User: The target is large ribosomal subunit protein bL9 from Lachnospira eligens.

Target sequence: MDVILLEDVKTLGKKGQIVKINDGYARNYVLPKKLGIEATAKNLNDLKLARKREEKEAAEELAAAKELAAKIKECTVTVSMKTGEGGRTFGTVSTKEVAEEAKKQLGLDIDKKKMKLDVPIKALGNYIIQIKLHKDVTAELTVKVVEK

Starting antibody Fv: VH: EVQLVESGGGLVQPGRSLRLSCTASGFTFSDHYMDWVRQAPGKGLEWVAEIRDKARYYTTYYAESVKGRFTISRDDSKSIVYLQMNSLRTEDTALYYCARGYSTSWYRYFDYWGKGTTVTVSS VL: DIQMTQSPSSVSASVGDRVTITCRASQSISSYLNWYQQKPGKAPKLLIYAASSLQSGVPSRFSGSGSGTDFTLTISSLQPEDFASYFCQQSYDTPYTFGGGTKVEME

Predicted structure:
Amino acid sequence: MDVILLEDVKTLGKKGQIVKINDGYARNYVLPKKLGIEATAKNLNDLKLARKREEKEAAEELAAAKELAAKIKECTVTVSMKTGEGGRTFGTVSTKEVAEEAKKQLGLDIDKKKMKLDVPIKALGNYIIQIKLHKDVTAELTVKVVEK
Amino acid sequence: EVQLVESGGGLVQPGRSLRLSCTASGFTFSDHYMDWVRQAPGKGLEWVAEIRDKARYYTTYYAESVKGRFTISRDDSKSIVYLQMNSLRTEDTALYYCARGYSTSWYRYFDYWGKGTTVTVSS
Amino acid sequence: DIQMTQSPSSVSASVGDRVTITCRASQSISSYLNWYQQKPGKAPKLLIYAASSLQSGVPSRFSGSGSGTDFTLTISSLQPEDFASYFCQQSYDTPYTFGGGTKVEME
């Protein structure tokens, strides 16, 4: 019996694959456990349509992420640091602080866990923070660190 | 118990704005798509907008009749979905339902609906 | 956009009658069709998903059939609580679209 897998099955294959299995195994385990469905002409056409829809939606997600990255590239967020005698700075600017200021100043809801700093922000100046918006899209946010 | 409670409806003049809210409880909000569906008085159902979950990058979709004027958003920490409605027209007059979207590779449907909030756009 | 044409727009029926409502999609939507019931002053309620799958708690007198472009909702023996409006909805692709509805009313 040819079966379309509805989820990953370690001994059989990956979700969405068509596998040939013993009829008894299909009828007594795979189909009743909803691990797969019979590869009928109807179910194969449904699979084709579902994959078409998934491809379209993946393209839409990518396009939306690219649009957001283009918007972020033109943005600058300003963050303040305390300074002491001789202009010495205290501590570092965290991704949490950058995310908070980006929301306040720009209306951007950025997940701090998706932000990447190559070097800790310990001094005044301009920095670029990379933000992973999508598996294939990374945005660059300019952070201007100024004196309080 | 799954509950969806809409608020923010009212009477407004054409060209004005309203923001609808839908507060969700009784399920893992962050795992679901959320939708707005409207029904004009004495008319059928019209899908308005959908916002997907984090795994789908919070991607949004709109009916053509509202595209560019309405914005759907969500706050997963508060379990709230919003509909910002700008440049309202008389044809936007309807009861607005919040609906929970259930989606897998094979199934998509609205399995729970709120009671709705009424928007009346009149001069 | 996928257009959903639902017929009839209304039907007069008596308790015990068999009621059939049809829905046609402007293109193949496979089995991605849902049916909702709406009573006056109430929110819609999901009856059937994936063309023929009965939602939990829905009486077995409701059944759905069809795939591709042509779909049918059947109420095998109408009950007093079944006088309502019924809507089909394609869930294949955005914008999701509803049929125009069918009002089932007492004869």

Advisor: All structures and effects on binding here are computed rather than measured.

User: Numbering each chain sequentially, the first trial makes heavy-chain R56N and R108S with light-chain S31E and D93E. The old residues bond with target E61, E57, K42 and K56, respectively. Does it gain or lose affinity?

Advisor: It loses predicted affinity. The pose changes, and light-chain E31 pairs with target K52, which probably cannot repay three lost salt bridges.

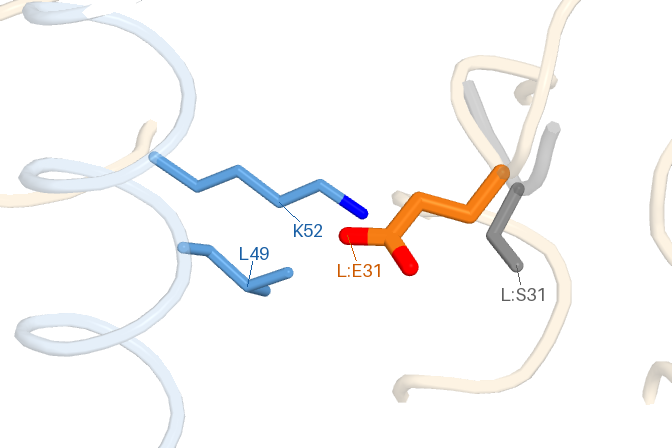
Light-chain S31E near target L49 and K52, with the old binder overlaid on the new pose (old side chain gray, new orange, target blue). Here and below, any dashes link polar atoms that lie close in one sampled model; a bond that most other predictions lack is treated as absent in the text.

User: Next come heavy-chain W106I and light-chain S31Q, Y92E and D93Q. The tryptophan touches target L6, I37, D46 and L47, the tyrosine L49 and R53, the serine K42 and the aspartate K56. Does this variant hold on more tightly?

Advisor: Seemingly not; its predicted grip loosens greatly. No reliable pose emerges. Removing two aromatic contacts may be responsible, but neither is isolated.

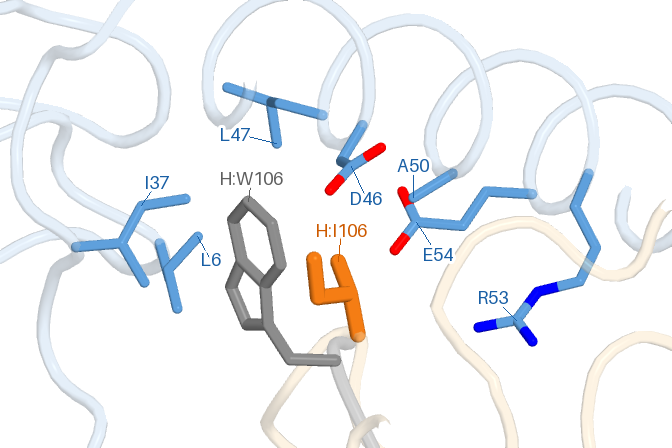
Heavy-chain W106I with target L6, I37, D46 and L47.

User: Should I prioritize heavy-chain D53N, R56N and Y102S with light-chain S31Y? Only the arginine and serine have steady partners, target E61 and K42.

Advisor: Yes; predicted binding rises, making this the current lead. No new residue makes firm contact, but the pose shifts: heavy-chain K54 trades target D111 for D109, and heavy-chain Y57 trades target H134 for A64. That reseating may explain the gain.

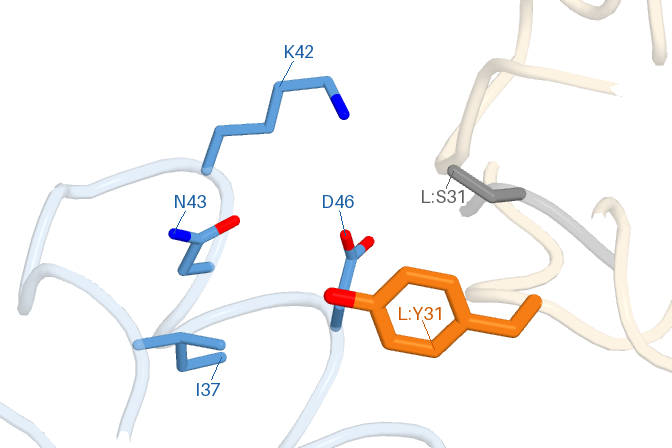
Light-chain S31Y near target I37, K42 and D46.

User: Take heavy-chain K54R, Y57K, S105I and R108Y with light-chain S30W. The old residues' target partners include D109, L133, R53, E57 and D46, respectively. Does this bind more tightly than the current lead?

Advisor: No; predicted binding is far weaker, with no dependable pose. Exchanging a well-packed tyrosine for charged lysine could contribute, but five simultaneous replacements obscure the cause.

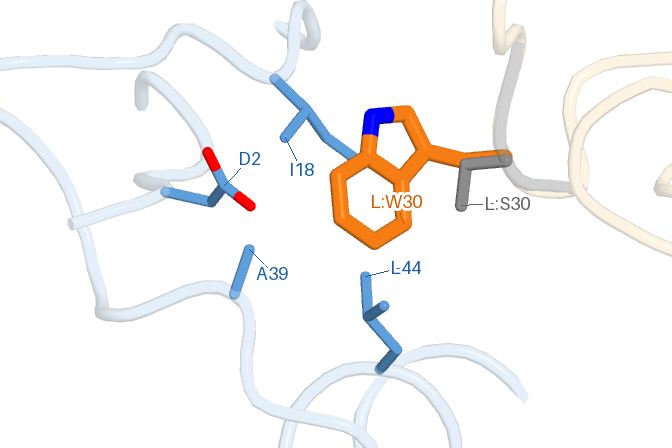
Light-chain S30W with target D2, I18, A39 and L44, the old binder overlaid on the new pose.

User: Tell me whether heavy-chain W106R with light-chain Y31W and S91D gains or loses affinity. The old tryptophan and serine hydrogen-bond to target R53 through their backbones; the tyrosine lacks a steady partner.

Advisor: Neither; predicted affinity is about unchanged, so the current lead stays. Light-chain W31 settles against target D46, L47 and A50 without evident net benefit. Both bonds to target R53 survive, plausibly because they need no particular side chain.

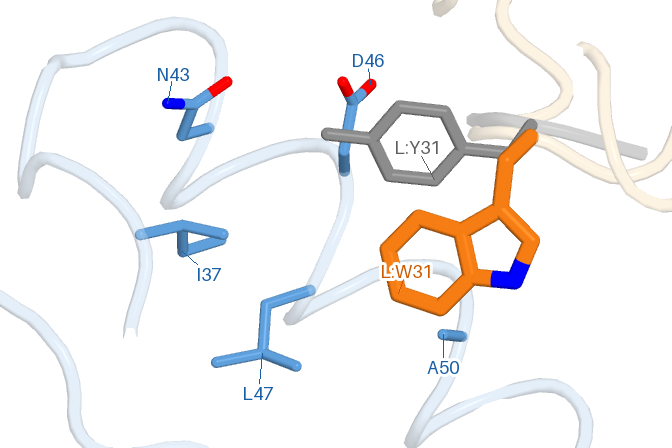
Light-chain Y31W beside target D46, L47 and A50.

User: Do heavy-chain W106R and R108D tighten the hold? The tryptophan's backbone bonds to target R53, while the old arginine sits near that residue and pairs with target E57.

Advisor: Seemingly not; the modelled grip loosens sharply, and the pose becomes uncertain. Since W106R is tolerated in the previous trial, suspicion falls on R108D, which could repel target E57.

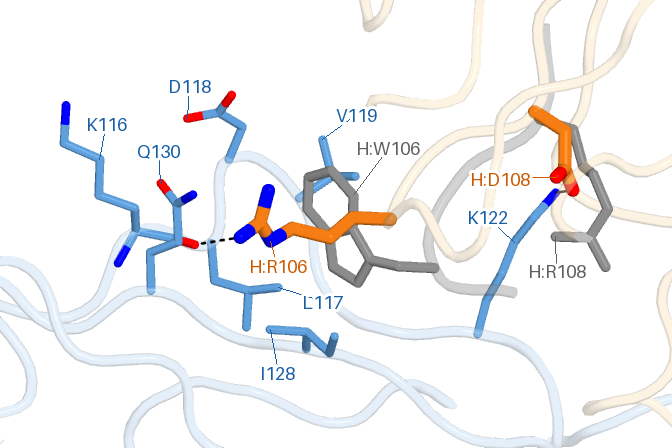
Heavy-chain W106R and R108D with target K116, D118 and K122, the old binder overlaid on the new pose.

User: Should I prioritize heavy-chain A55D, N56K and W106R with light-chain Y31W and S91D? The alanine and asparagine graze target E61; the others start as before.

Advisor: Yes; predicted binding rises, and all five enter the current lead. Light-chain W31 again covers target D46, L47 and A50, while heavy-chain K56 forms a salt bridge with target E61. Only A55D and N56K distinguish this from the earlier neutral trio, so that bridge plausibly helps.

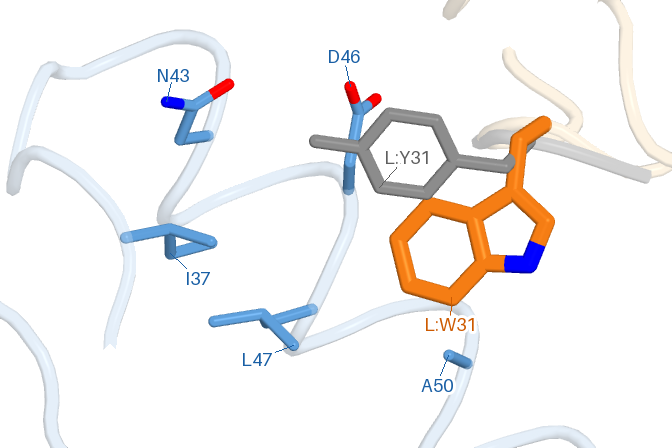
Light-chain Y31W among target I37, D46, L47 and A50.

User: Do heavy-chain Y57W and R108K give tighter binding than the current lead? The tyrosine contacts target E61, A64, A65, L68 and L133; the arginine now just brushes target R53.

Advisor: No; binding is predicted to weaken. The lysine pairs with target E57, but the tryptophan keeps only target L68 and L133. Reduced packing may outweigh the added salt bridge.

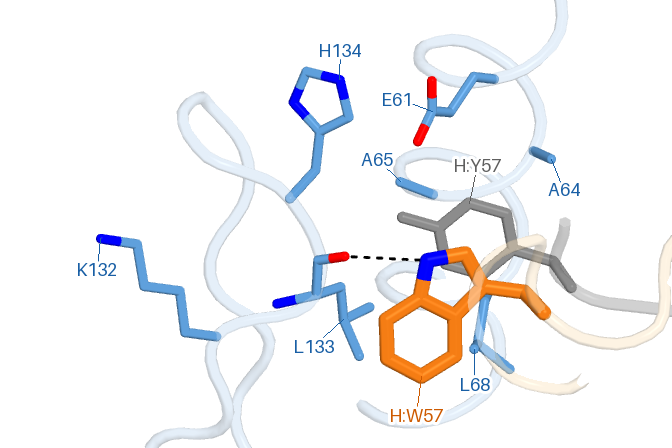
Heavy-chain Y57W near target A64, L68 and L133.

User: Does heavy-chain Y57W gain or lose affinity alongside light-chain S53E and D93E? The tyrosine starts as before, the serine has no steady partner, and the aspartate pairs with target K56.

Advisor: It loses predicted affinity. The tryptophan meets target L68, I110, K114 and L133, and the glutamates pair with target K34 and K56. However, heavy-chain K54 loses packing against target D109, and heavy-chain Y61 its hydrogen bond to target E60. These mixed changes leave the decline unexplained.

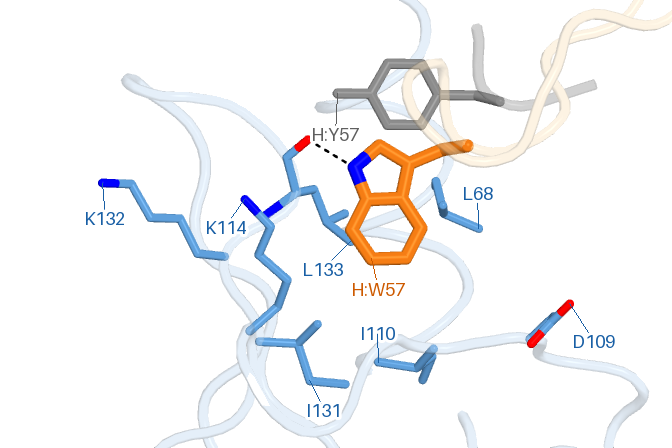
Heavy-chain Y57W with target L68, I110, K114 and L133.

User: Do heavy-chain N53D and Y57W with light-chain S52D hold on more tightly? Only the tyrosine has steady contacts, around target A64 and L133.

Advisor: Seemingly not; the computed grip loosens. The tryptophan lies against target A64, A65, L68 and L133 but lacks the hydrogen bond to the L133 backbone. That loss, plus broken bonds to target E61 and K42, probably contributes.

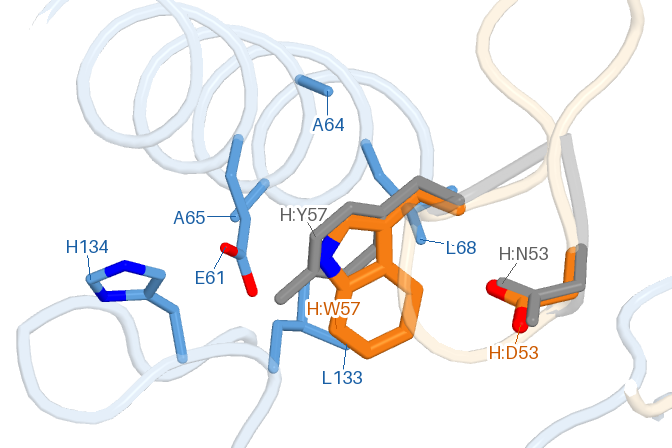
Heavy-chain Y57W and N53D with target E61, A64, L68 and L133.

User: Should I prioritize heavy-chain D31K, D55A and K56N? The first position has no steady partner, the second grazes target E61, and the third pairs with it.

Advisor: No particular reason; predicted binding is about unchanged, and the current lead stands. The bridge to target E61 goes, but heavy-chain R52 gains one with target E60, perhaps compensating.

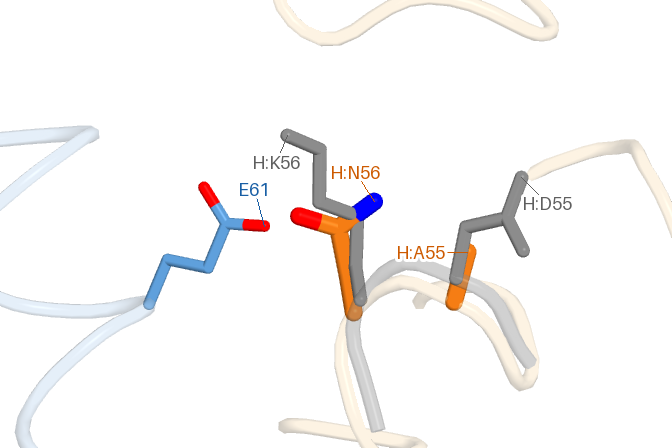
Heavy-chain K56N and D55A beside target E61.

User: Combine heavy-chain D55A and K56N with heavy-chain S105Y, where serine touches target E57 and bonds through its backbone to target R53. Does this bind more tightly than the current lead?

Advisor: No; expected binding is weaker. The tyrosine retains those contacts and adds target E54. The previous trial tolerates the other two replacements, so its bulk is suspect, though the contacts reveal no cause.

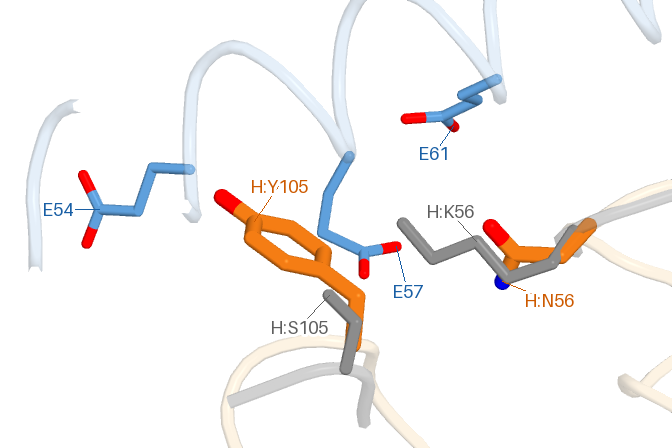
Heavy-chain S105Y and K56N with target E54, E57 and E61.

User: Tell me whether heavy-chain Y57W with light-chain S53E and T94K gains or loses affinity. The tyrosine rests between target L133 and the helix bearing A64; neither light-chain residue has a steady partner.

Advisor: It gains slightly in predicted affinity and becomes the current lead. The tryptophan nestles among hydrophobic target L68, I110, I131 and L133, keeping the backbone bond. Light-chain E53 pairs with target K34, and light-chain K94 with target E57 and E60. The weaker variant with D93E instead of T94K suggests that adding this lysine, keeping light-chain D93, or both tip the balance.

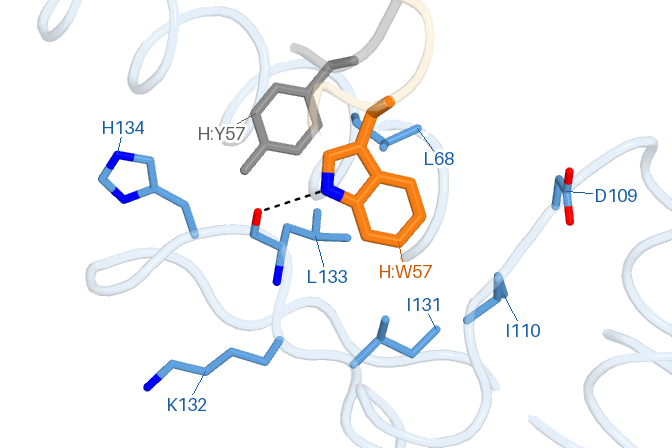
Heavy-chain Y57W among target L68, I110, I131 and L133.

User: Do heavy-chain Y107Q and light-chain W31H tighten the hold? The tyrosine skims target R53; the tryptophan covers target D46, L47 and A50.

Advisor: Seemingly not; the predicted grip stays similar, so neither is kept. Glutamine finds no steady partner and histidine touches only target D46, suggesting that the tryptophan's wider coverage is dispensable.

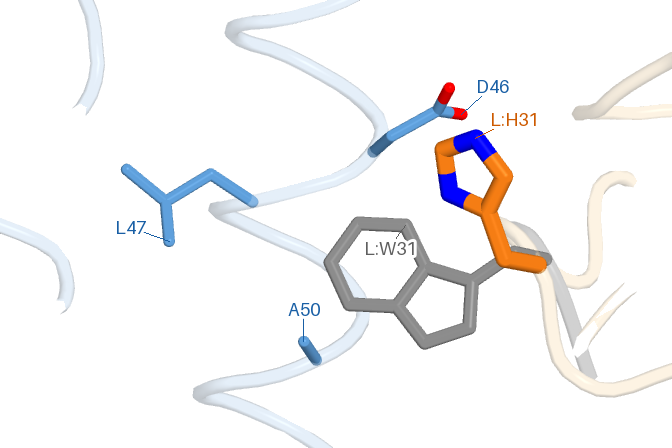
Light-chain W31H beside target D46, L47 and A50.

User: Which design is best overall, and what does this target want?

Advisor: The current lead, predicted to bind far better than the start, is: VH: EVQLVESGGGLVQPGRSLRLSCTASGFTFSDHYMDWVRQAPGKGLEWVAEIRNKDKWYTTYYAESVKGRFTISRDDSKSIVYLQMNSLRTEDTALYYCARGSSTSRYRYFDYWGKGTTVTVSS VL: DIQMTQSPSSVSASVGDRVTITCRASQSISWYLNWYQQKPGKAPKLLIYAASELQSGVPSRFSGSGSGTDFTLTISSLQPEDFASYFCQQDYDKPYTFGGGTKVEME

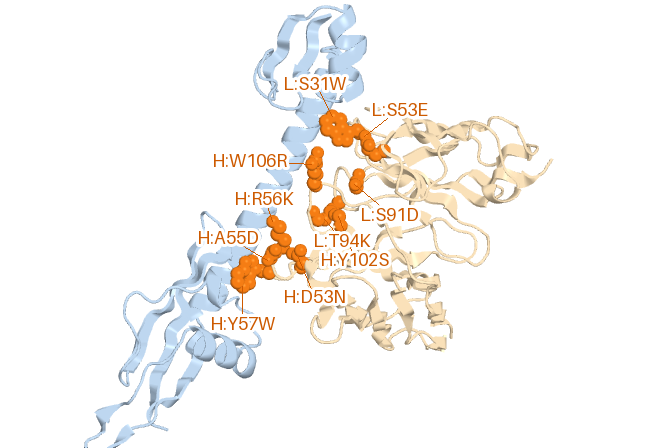
The final complex, with target pale blue, binder pale orange and side chains differing from the start as orange spheres.

The predictions favor positive side chains facing the target's acidic residues: heavy-chain R52 and light-chain K94 at target E57, the latter also at E60, and heavy-chain K54 at target D109. The bridge from heavy-chain K56 to target E61 appears replaceable. Conversely, acidic light-chain D93 and E53 complement target K56 and K34.

They also favor aromatics: light-chain Y32 and Y92 around target R53, and heavy-chain Y57 or W57 against target L68 and L133, though tryptophan comes out ahead in only one combination. Target R53 draws backbone hydrogen bonds from heavy-chain 105 and 106 and light-chain 91 and 92.

Because every trial combines replacements, the cautions are inferences: avoid bulk at heavy-chain 105, acid at heavy-chain 108, and charged replacements for the aromatics at heavy-chain 57 and light-chain 92.